# Mutating a minibinder against ribonuclease VapC

VapC is a bacterial ribonuclease, the toxin of a toxin-antitoxin pair. The site considered here is a mostly helical surface where leucines lie among charged and polar side chains, many of them acidic.

Target sequence: MSVLLDTNVILYAILEDGTEKARIAEDLLLNRECHISVQTLNEALHTLRRKSHLSLDEIGELLSDIRSLCVVHDLTEAVWKRGWAIVERYGLQTYDSMIVACAIENDLEKVLSEDMHNGLRVFDMTVIHNPFVREPG

Starting minibinder, 90 residues: MTAAEHHGEYLRRGIRRLSAELQARLEAGLLDPELIDRYLAQFFDEFKVSAAESAAANGYIVDAAQARQNERDTRSALRVLRKFLLRRLQ

Computed backbone of the complex, before any changes:
């Protein structure tokens, strides 16, 4: 099943060692058909440059790991228009709305995110799910 | 679809199959770090050949720069898989 990953899921896989969230994120990358927006790469780059002491070469290697395991989608005008509609209808943060729009415009029925509204159905076209929350039962 | 996209898709499918196989061996107690490195090296060598054959069969021209990028992508994916497997052994 294809899933779209947001930035925090990616960051758990590449920055954190030995945590359960890192294990879950790595398992997703290796065992699911994972998709990301190029915006997710931009956000990860920004975060890594701002909050780490990694060199650009080290950051490049980490982002190459992600790019090798994910289908990367462009930010098109169609995605932007969809994201605007999501901002208007659901009030999500701007960048979150663009990530969800990317999923919708690429027929991805699930967005994996820690920080977005877990369980929210967006236009009945995709569902936001927190992969780090234990499933009941 | 471009030659790069074709390689990416082919690589991701191969990595998923390899990951599933090696996780099963790990759960059965049949892996150690030396075996992990041997299986990943074997995958790299075999995949390089099969990916080139897949690209040719699908009509993609892979120049030297693209071939180098394809190799880097394969190494990157295997690096993540190696880290994942080693963490599970600990």

Helix 3 of the binder lies across target L30 and L69 and reaches target E26, E61 and D65. Helix 1 meets target N31, R32 and the stretch from L69 to V71. All structures and changes in binding described here are predicted, not measured.

Each variant is made from the working design, the best sequence so far, and compared with it. Mutations always refer to the binder.

## V80->N

With V80->N, predicted binding falls far below that of the starting design. Valine rests against target D65 and L69, whereas the asparagine variant cannot be placed reliably on the target. A polar amide is probably a poor partner for the leucine. V80 stays.

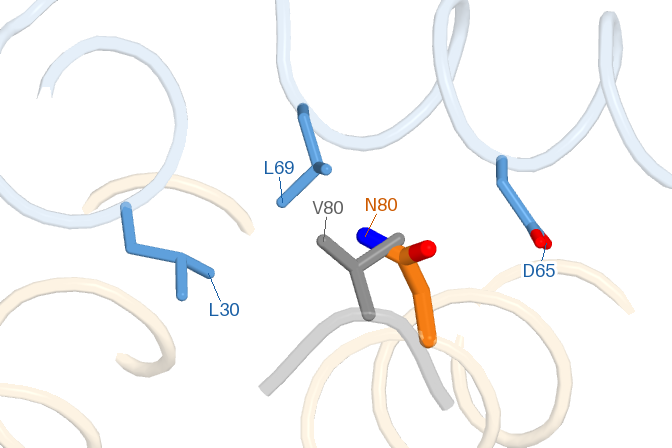
V80->N near target L30, D65 and L69, with the old side chain gray, the new one orange and target residues blue. Dashes in these pictures mark polar contacts in a single prediction; the text counts only contacts that most of the models share.

## S76->R and F84->I

The pair S76->R and F84->I is predicted to improve on the starting design. Serine merely lies against target D65; arginine forms salt bridges with target E61 and D65, hydrogen bonds to the E61 backbone and touches S64 and S68. Isoleucine keeps phenylalanine's contacts with target E26 and L30.

Nearby, binder K83 replaces R79 as a partner of target D65, and binder R88 gains a bridge to target D27. Binder R79 also leaves target E61, and binder A77 loses its backbone hydrogen bond to target S68. Neither mutation can be credited alone, and both enter the working design.

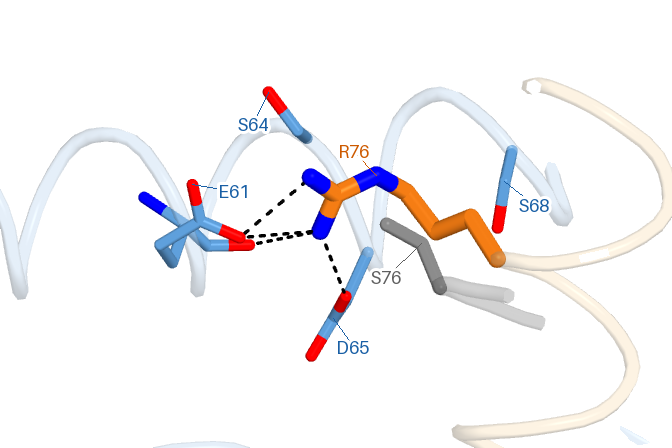
S76->R beside target E61, S64, D65 and S68.

## R76->K and V80->I

Following R76->K and V80->I, the modelled complex is far less stable. Lysine hydrogen bonds to target S64 but makes neither of arginine's salt bridges, while isoleucine touches target D65 and L69 as valine did. Both changes look conservative, yet either lysine's different geometry or isoleucine's extra branched bulk could be costly. Neither is kept.

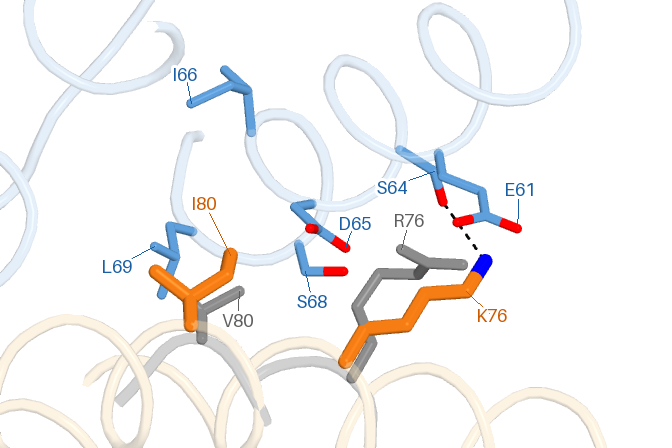
R76->K and V80->I among target E61, S64, D65, S68 and L69.

## R76->N and R88->Q

The affinity of the R76->N, R88->Q variant is estimated to be far lower than that of the working design. Asparagine only rests against target D65. Glutamine finds no lasting partner, where R88 bridged to target E26 and D27 despite the like charge of target R23. Removing two positive charges facing acidic patches plausibly explains the loss, and both arginines stay.

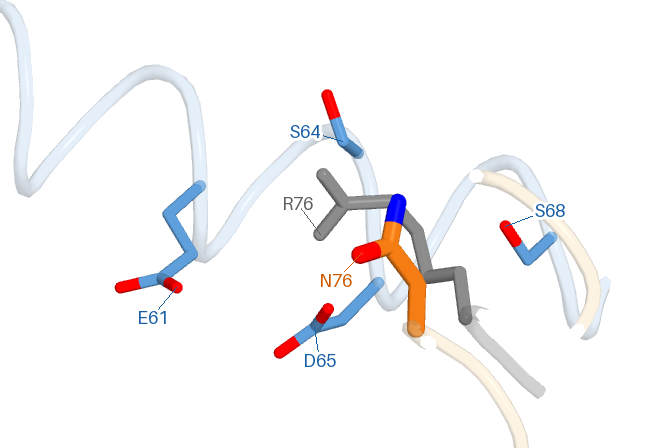
R76->N beside target E61, S64, D65 and S68.

## S19->V and R88->D

All told, the S19->V, R88->D variant is expected to bind much more weakly, and it is discarded. No dependable complex emerges, so only the old contacts offer clues. Binder S19 just grazes target L30 and N31, while aspartate at 88 would face target E26 and D27, probably turning attraction into repulsion.

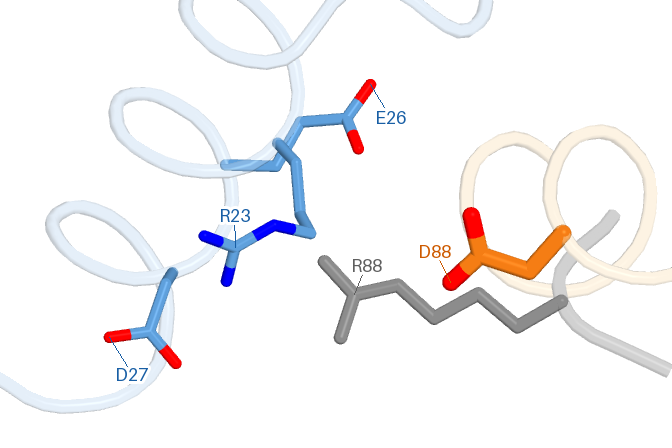
R88->D near target R23, E26 and D27.

## K83->H and R88->Y

K83->H with R88->Y sends predicted binding sharply down and leaves the binder's placement uncertain. Lysine paired with target D65, and arginine with target E26 and D27. Two largely neutral rings are unlikely to replace those charge pairs. The working design is unchanged.

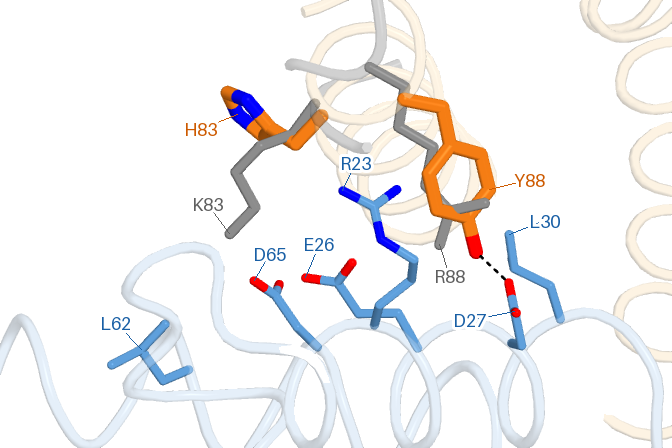
K83->H and R88->Y with target R23, E26, D27, L30, L62 and D65.

## I84->N

Against the working design, I84->N is computed to be about equivalent. Asparagine still touches target L30 and trades packing against target E26 for hydrogen bonds to E26 and D27. Other contacts shift, including the loss of the bridge from binder R88 to target E26. Lying between a leucine and acidic groups, position 84 seems to accept either chemistry. I84 is retained.

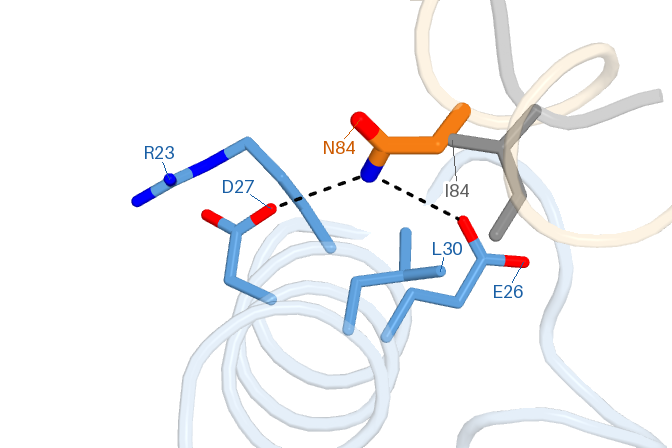
I84->N near target R23, E26, D27 and L30.

## R76->P

After R76->P, the complex is predicted to be about as stable as before. Proline touches only target S68, giving up arginine's salt bridges, and it usually strains a helix. However, binder R79 returns to target E61 and D65, and the backbone of binder A77 again hydrogen bonds to target S68. These neighbors may compensate. With no clear gain, R76 stays.

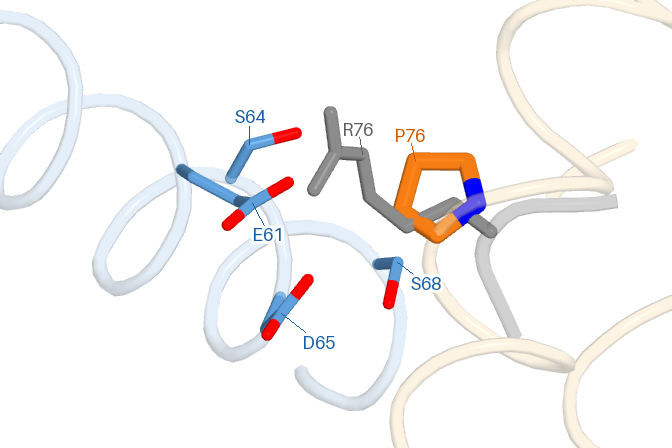
R76->P beside target E61, S64, D65 and S68.

## R16->H and R88->K

Estimated affinity for the R16->H, R88->K variant is lower than for the working design. Binder R16 lies along target N31, R32 and E33, whereas histidine only hydrogen bonds to the R32 backbone. Lysine keeps the bridge to target D27 but loses that to E26. New contacts from binder K83 and R87 to target E16 apparently do not make up the difference, and the pair is dropped.

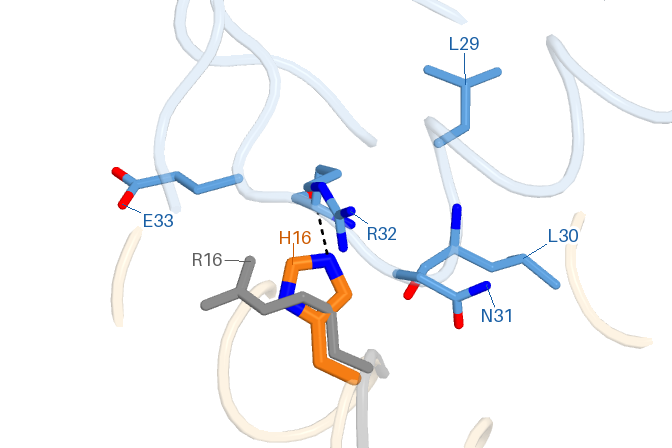
R16->H along target L29 to E33.

## R12->E and S19->E

The R12->E, S19->E variant is predicted to bind far more weakly, with no trustworthy bound arrangement. Binder R12 had lain against target L69, C70 and V71. The shorter glutamate may lose that fit, and two new acids may be repelled by an already acidic site. Neither is carried forward.

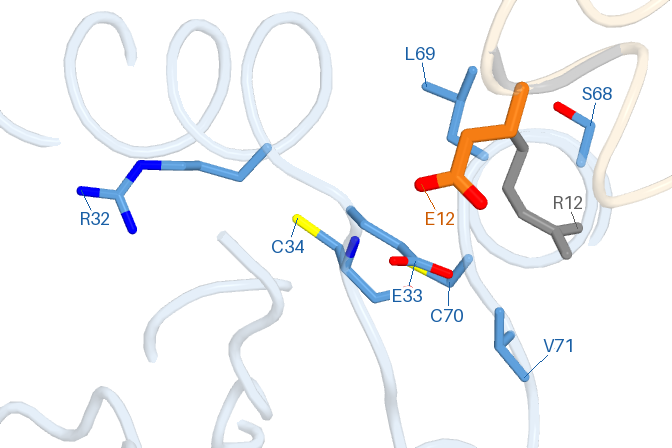
R12->E, laid onto the earlier design's pose, near target E33, L69, C70 and V71.

## R16->P and A77->S

With R16->P and A77->S, computed binding drops steeply. Serine hydrogen bonds to the backbone of target S68, which alanine hardly reached. Proline keeps contact with target N31 but loses R32 and E33, and it may distort helix 1 because it lacks a backbone amide hydrogen. The variant is set aside.

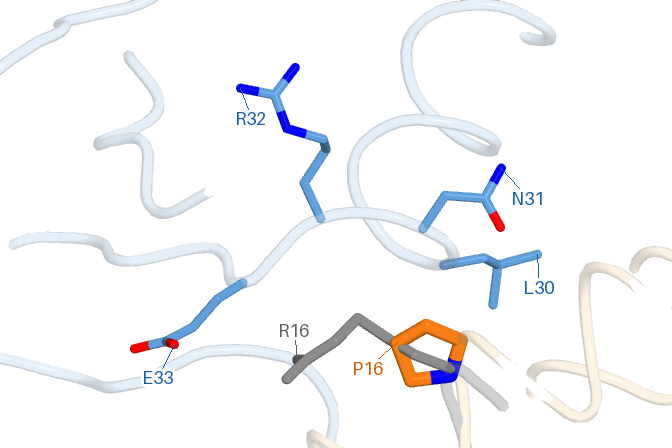
R16->P along target L30, N31, R32 and E33.

## R79->S and V80->F

R79->S with V80->F is predicted to be better than the working design. Phenylalanine keeps valine's contacts with target D65 and L69 and extends to target L29 and L30. Position 79 has no persistent target contact before or after, and binder R76 loses its bridge to target E61 and its contact with S68. Fuller coverage of the leucine patch is the likely benefit, although no variant isolates it. Both mutations join the working design.

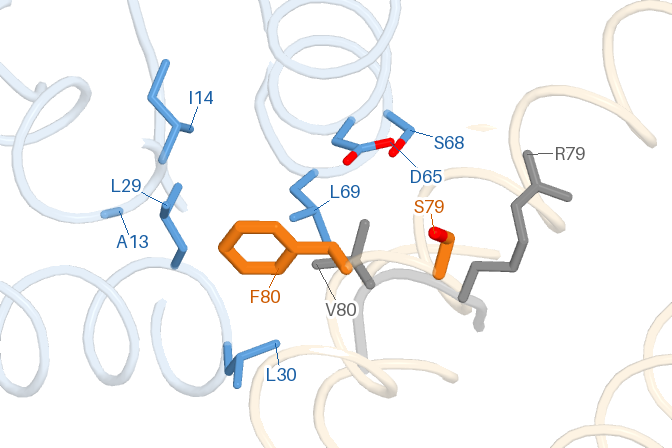
V80->F and R79->S with target residues including L29, L30, D65 and L69.

## R12->E and R87->K

Following R12->E and R87->K, the complex is expected to be much less stable, and its geometry is unresolved. Binder R12 touched target L69 and C70, and binder R87 paired with target E26. Lysine preserves the charge, so suspicion falls on R12->E, now shared by two poor variants but untested alone. Both arginines remain.

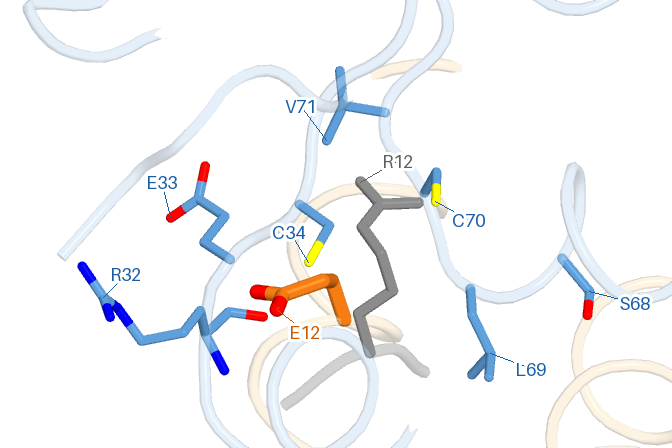
R12->E near target E33, L69, C70 and V71.

## R12->N and S19->H

The R12->N, S19->H variant has a far lower estimated affinity and no reliable docked structure. Asparagine is neutral, so added negative charge cannot explain this loss. It may be too short to cover target L69 and C70, or histidine may crowd target L30 and N31. Neither is adopted.

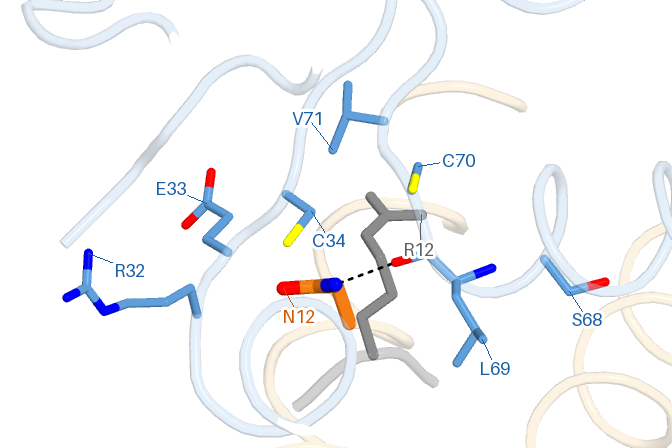
R12->N near target E33, L69, C70 and V71.

## R76->H

The R76->H variant is predicted to bind more strongly. In the current working design, arginine only leans on target S64. Histidine fits against target E61, S64 and D65 and hydrogen bonds to D65. The compact ring appears to serve better than a long side chain whose salt bridges have lapsed, which suggests that a residue's value depends on its neighbors. H76 enters the working design.

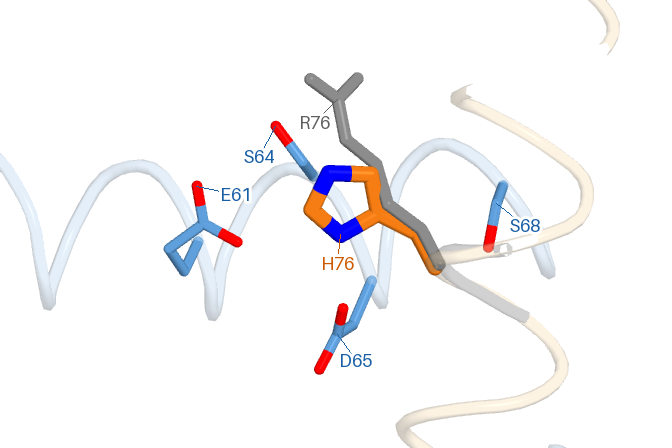
R76->H beside target E61, S64, D65 and S68.

## D73->N

D73->N leaves predicted binding essentially flat. Both side chains only brush target S68, and a new bridge from binder R87 to target E16 brings no evident benefit. Charge at this peripheral position seems to matter little, and D73 stays.

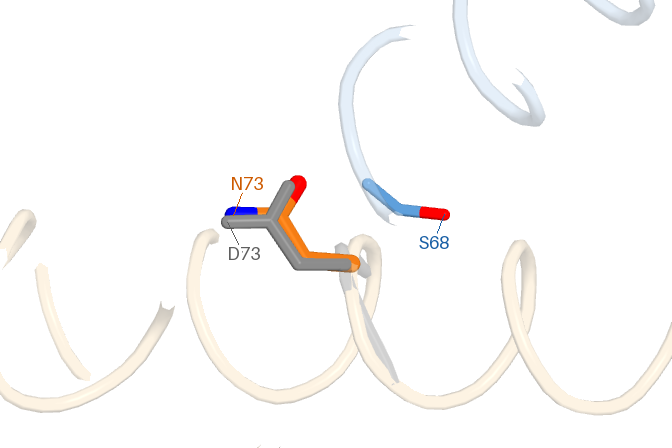
D73->N beside target S68.

## R16->N and H76->N

Compared with the working design, R16->N with H76->N is computed to be worse. Binder N16 touches target N31 and hydrogen bonds to the L30 backbone, but loses arginine's contact with target R32 and its bridge to E33. Binder N76 still meets target S64 and D65, without the D65 hydrogen bond or the E61 contact. Either shortening could contribute, and neither is kept.

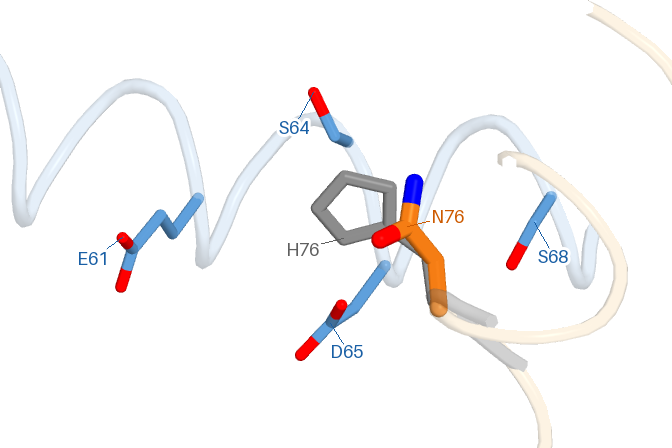
H76->N beside target E61, S64, D65 and S68.

## R16->A and F80->R

After R16->A and F80->R, the modelled complex is far less stable and has no well-defined arrangement. Alanine cannot bridge to target E33, and arginine would bring a charge among target L29, L30 and L69, where shedding its water is probably costly. The working design stands.

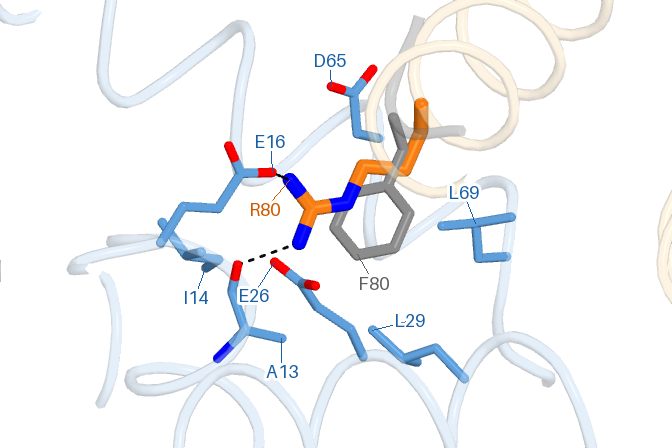
F80->R with target residues including E26, L29, D65 and L69.

## R12->L and K83->Y

Affinity with R12->L and K83->Y is estimated to be far below that of the working design. Leucine reaches target L69 but not C70 or V71. Tyrosine gives up the bridge to target D65 and only skims target A13 and I14. Binder F80 also shifts from target L30 to I66. Added hydrophobicity seems a poor substitute for reach and charge here, and the pair is rejected.

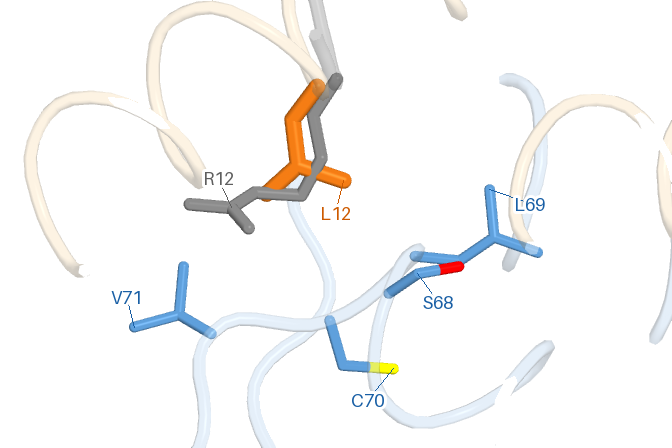
R12->L beside target S68, L69, C70 and V71.

## The resulting design

The best design carries S76->H, R79->S, V80->F and F84->I. It is predicted to bind far better than the start, and its interface is modelled with confidence.

Final sequence: MTAAEHHGEYLRRGIRRLSAELQARLEAGLLDPELIDRYLAQFFDEFKVSAAESAAANGYIVDAAQARQNERDTRHALSFLRKILLRRLQ

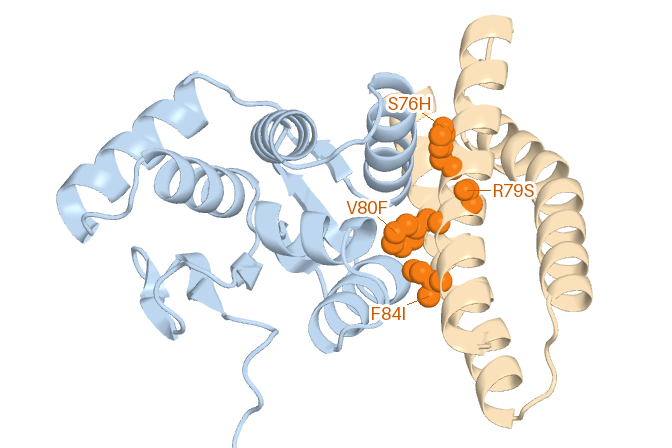
The final complex, with the target pale blue, the binder pale orange and side chains that differ from the start as orange spheres.

## What VapC wants from a binder

The predictions favor a hydrophobic center on binder helix 3: an aromatic F80 over target L29, L30 and L69, with binder L81 and I84 also covering L30. Around it they favor histidine at 76, hydrogen bonded to target D65, and positive side chains facing the target's acids: binder K83 to D65, R87 to E26, and R88 to E26 and D27. On helix 1 they favor long arginines, at 12 against target L69 to V71 and at 16 against target N31 to E33.

Binder positions 73 and 84 appear to tolerate asparagine, and 79 need not be charged. The predictions argue against polar or charged residues at 80, acids at 12 or 88, shorter side chains at 12 and 16, and removing the positive rim. Enlarging S19 also appears only in poor variants. Most of these cautions come from paired mutations, so the firmest is to keep position 80 nonpolar.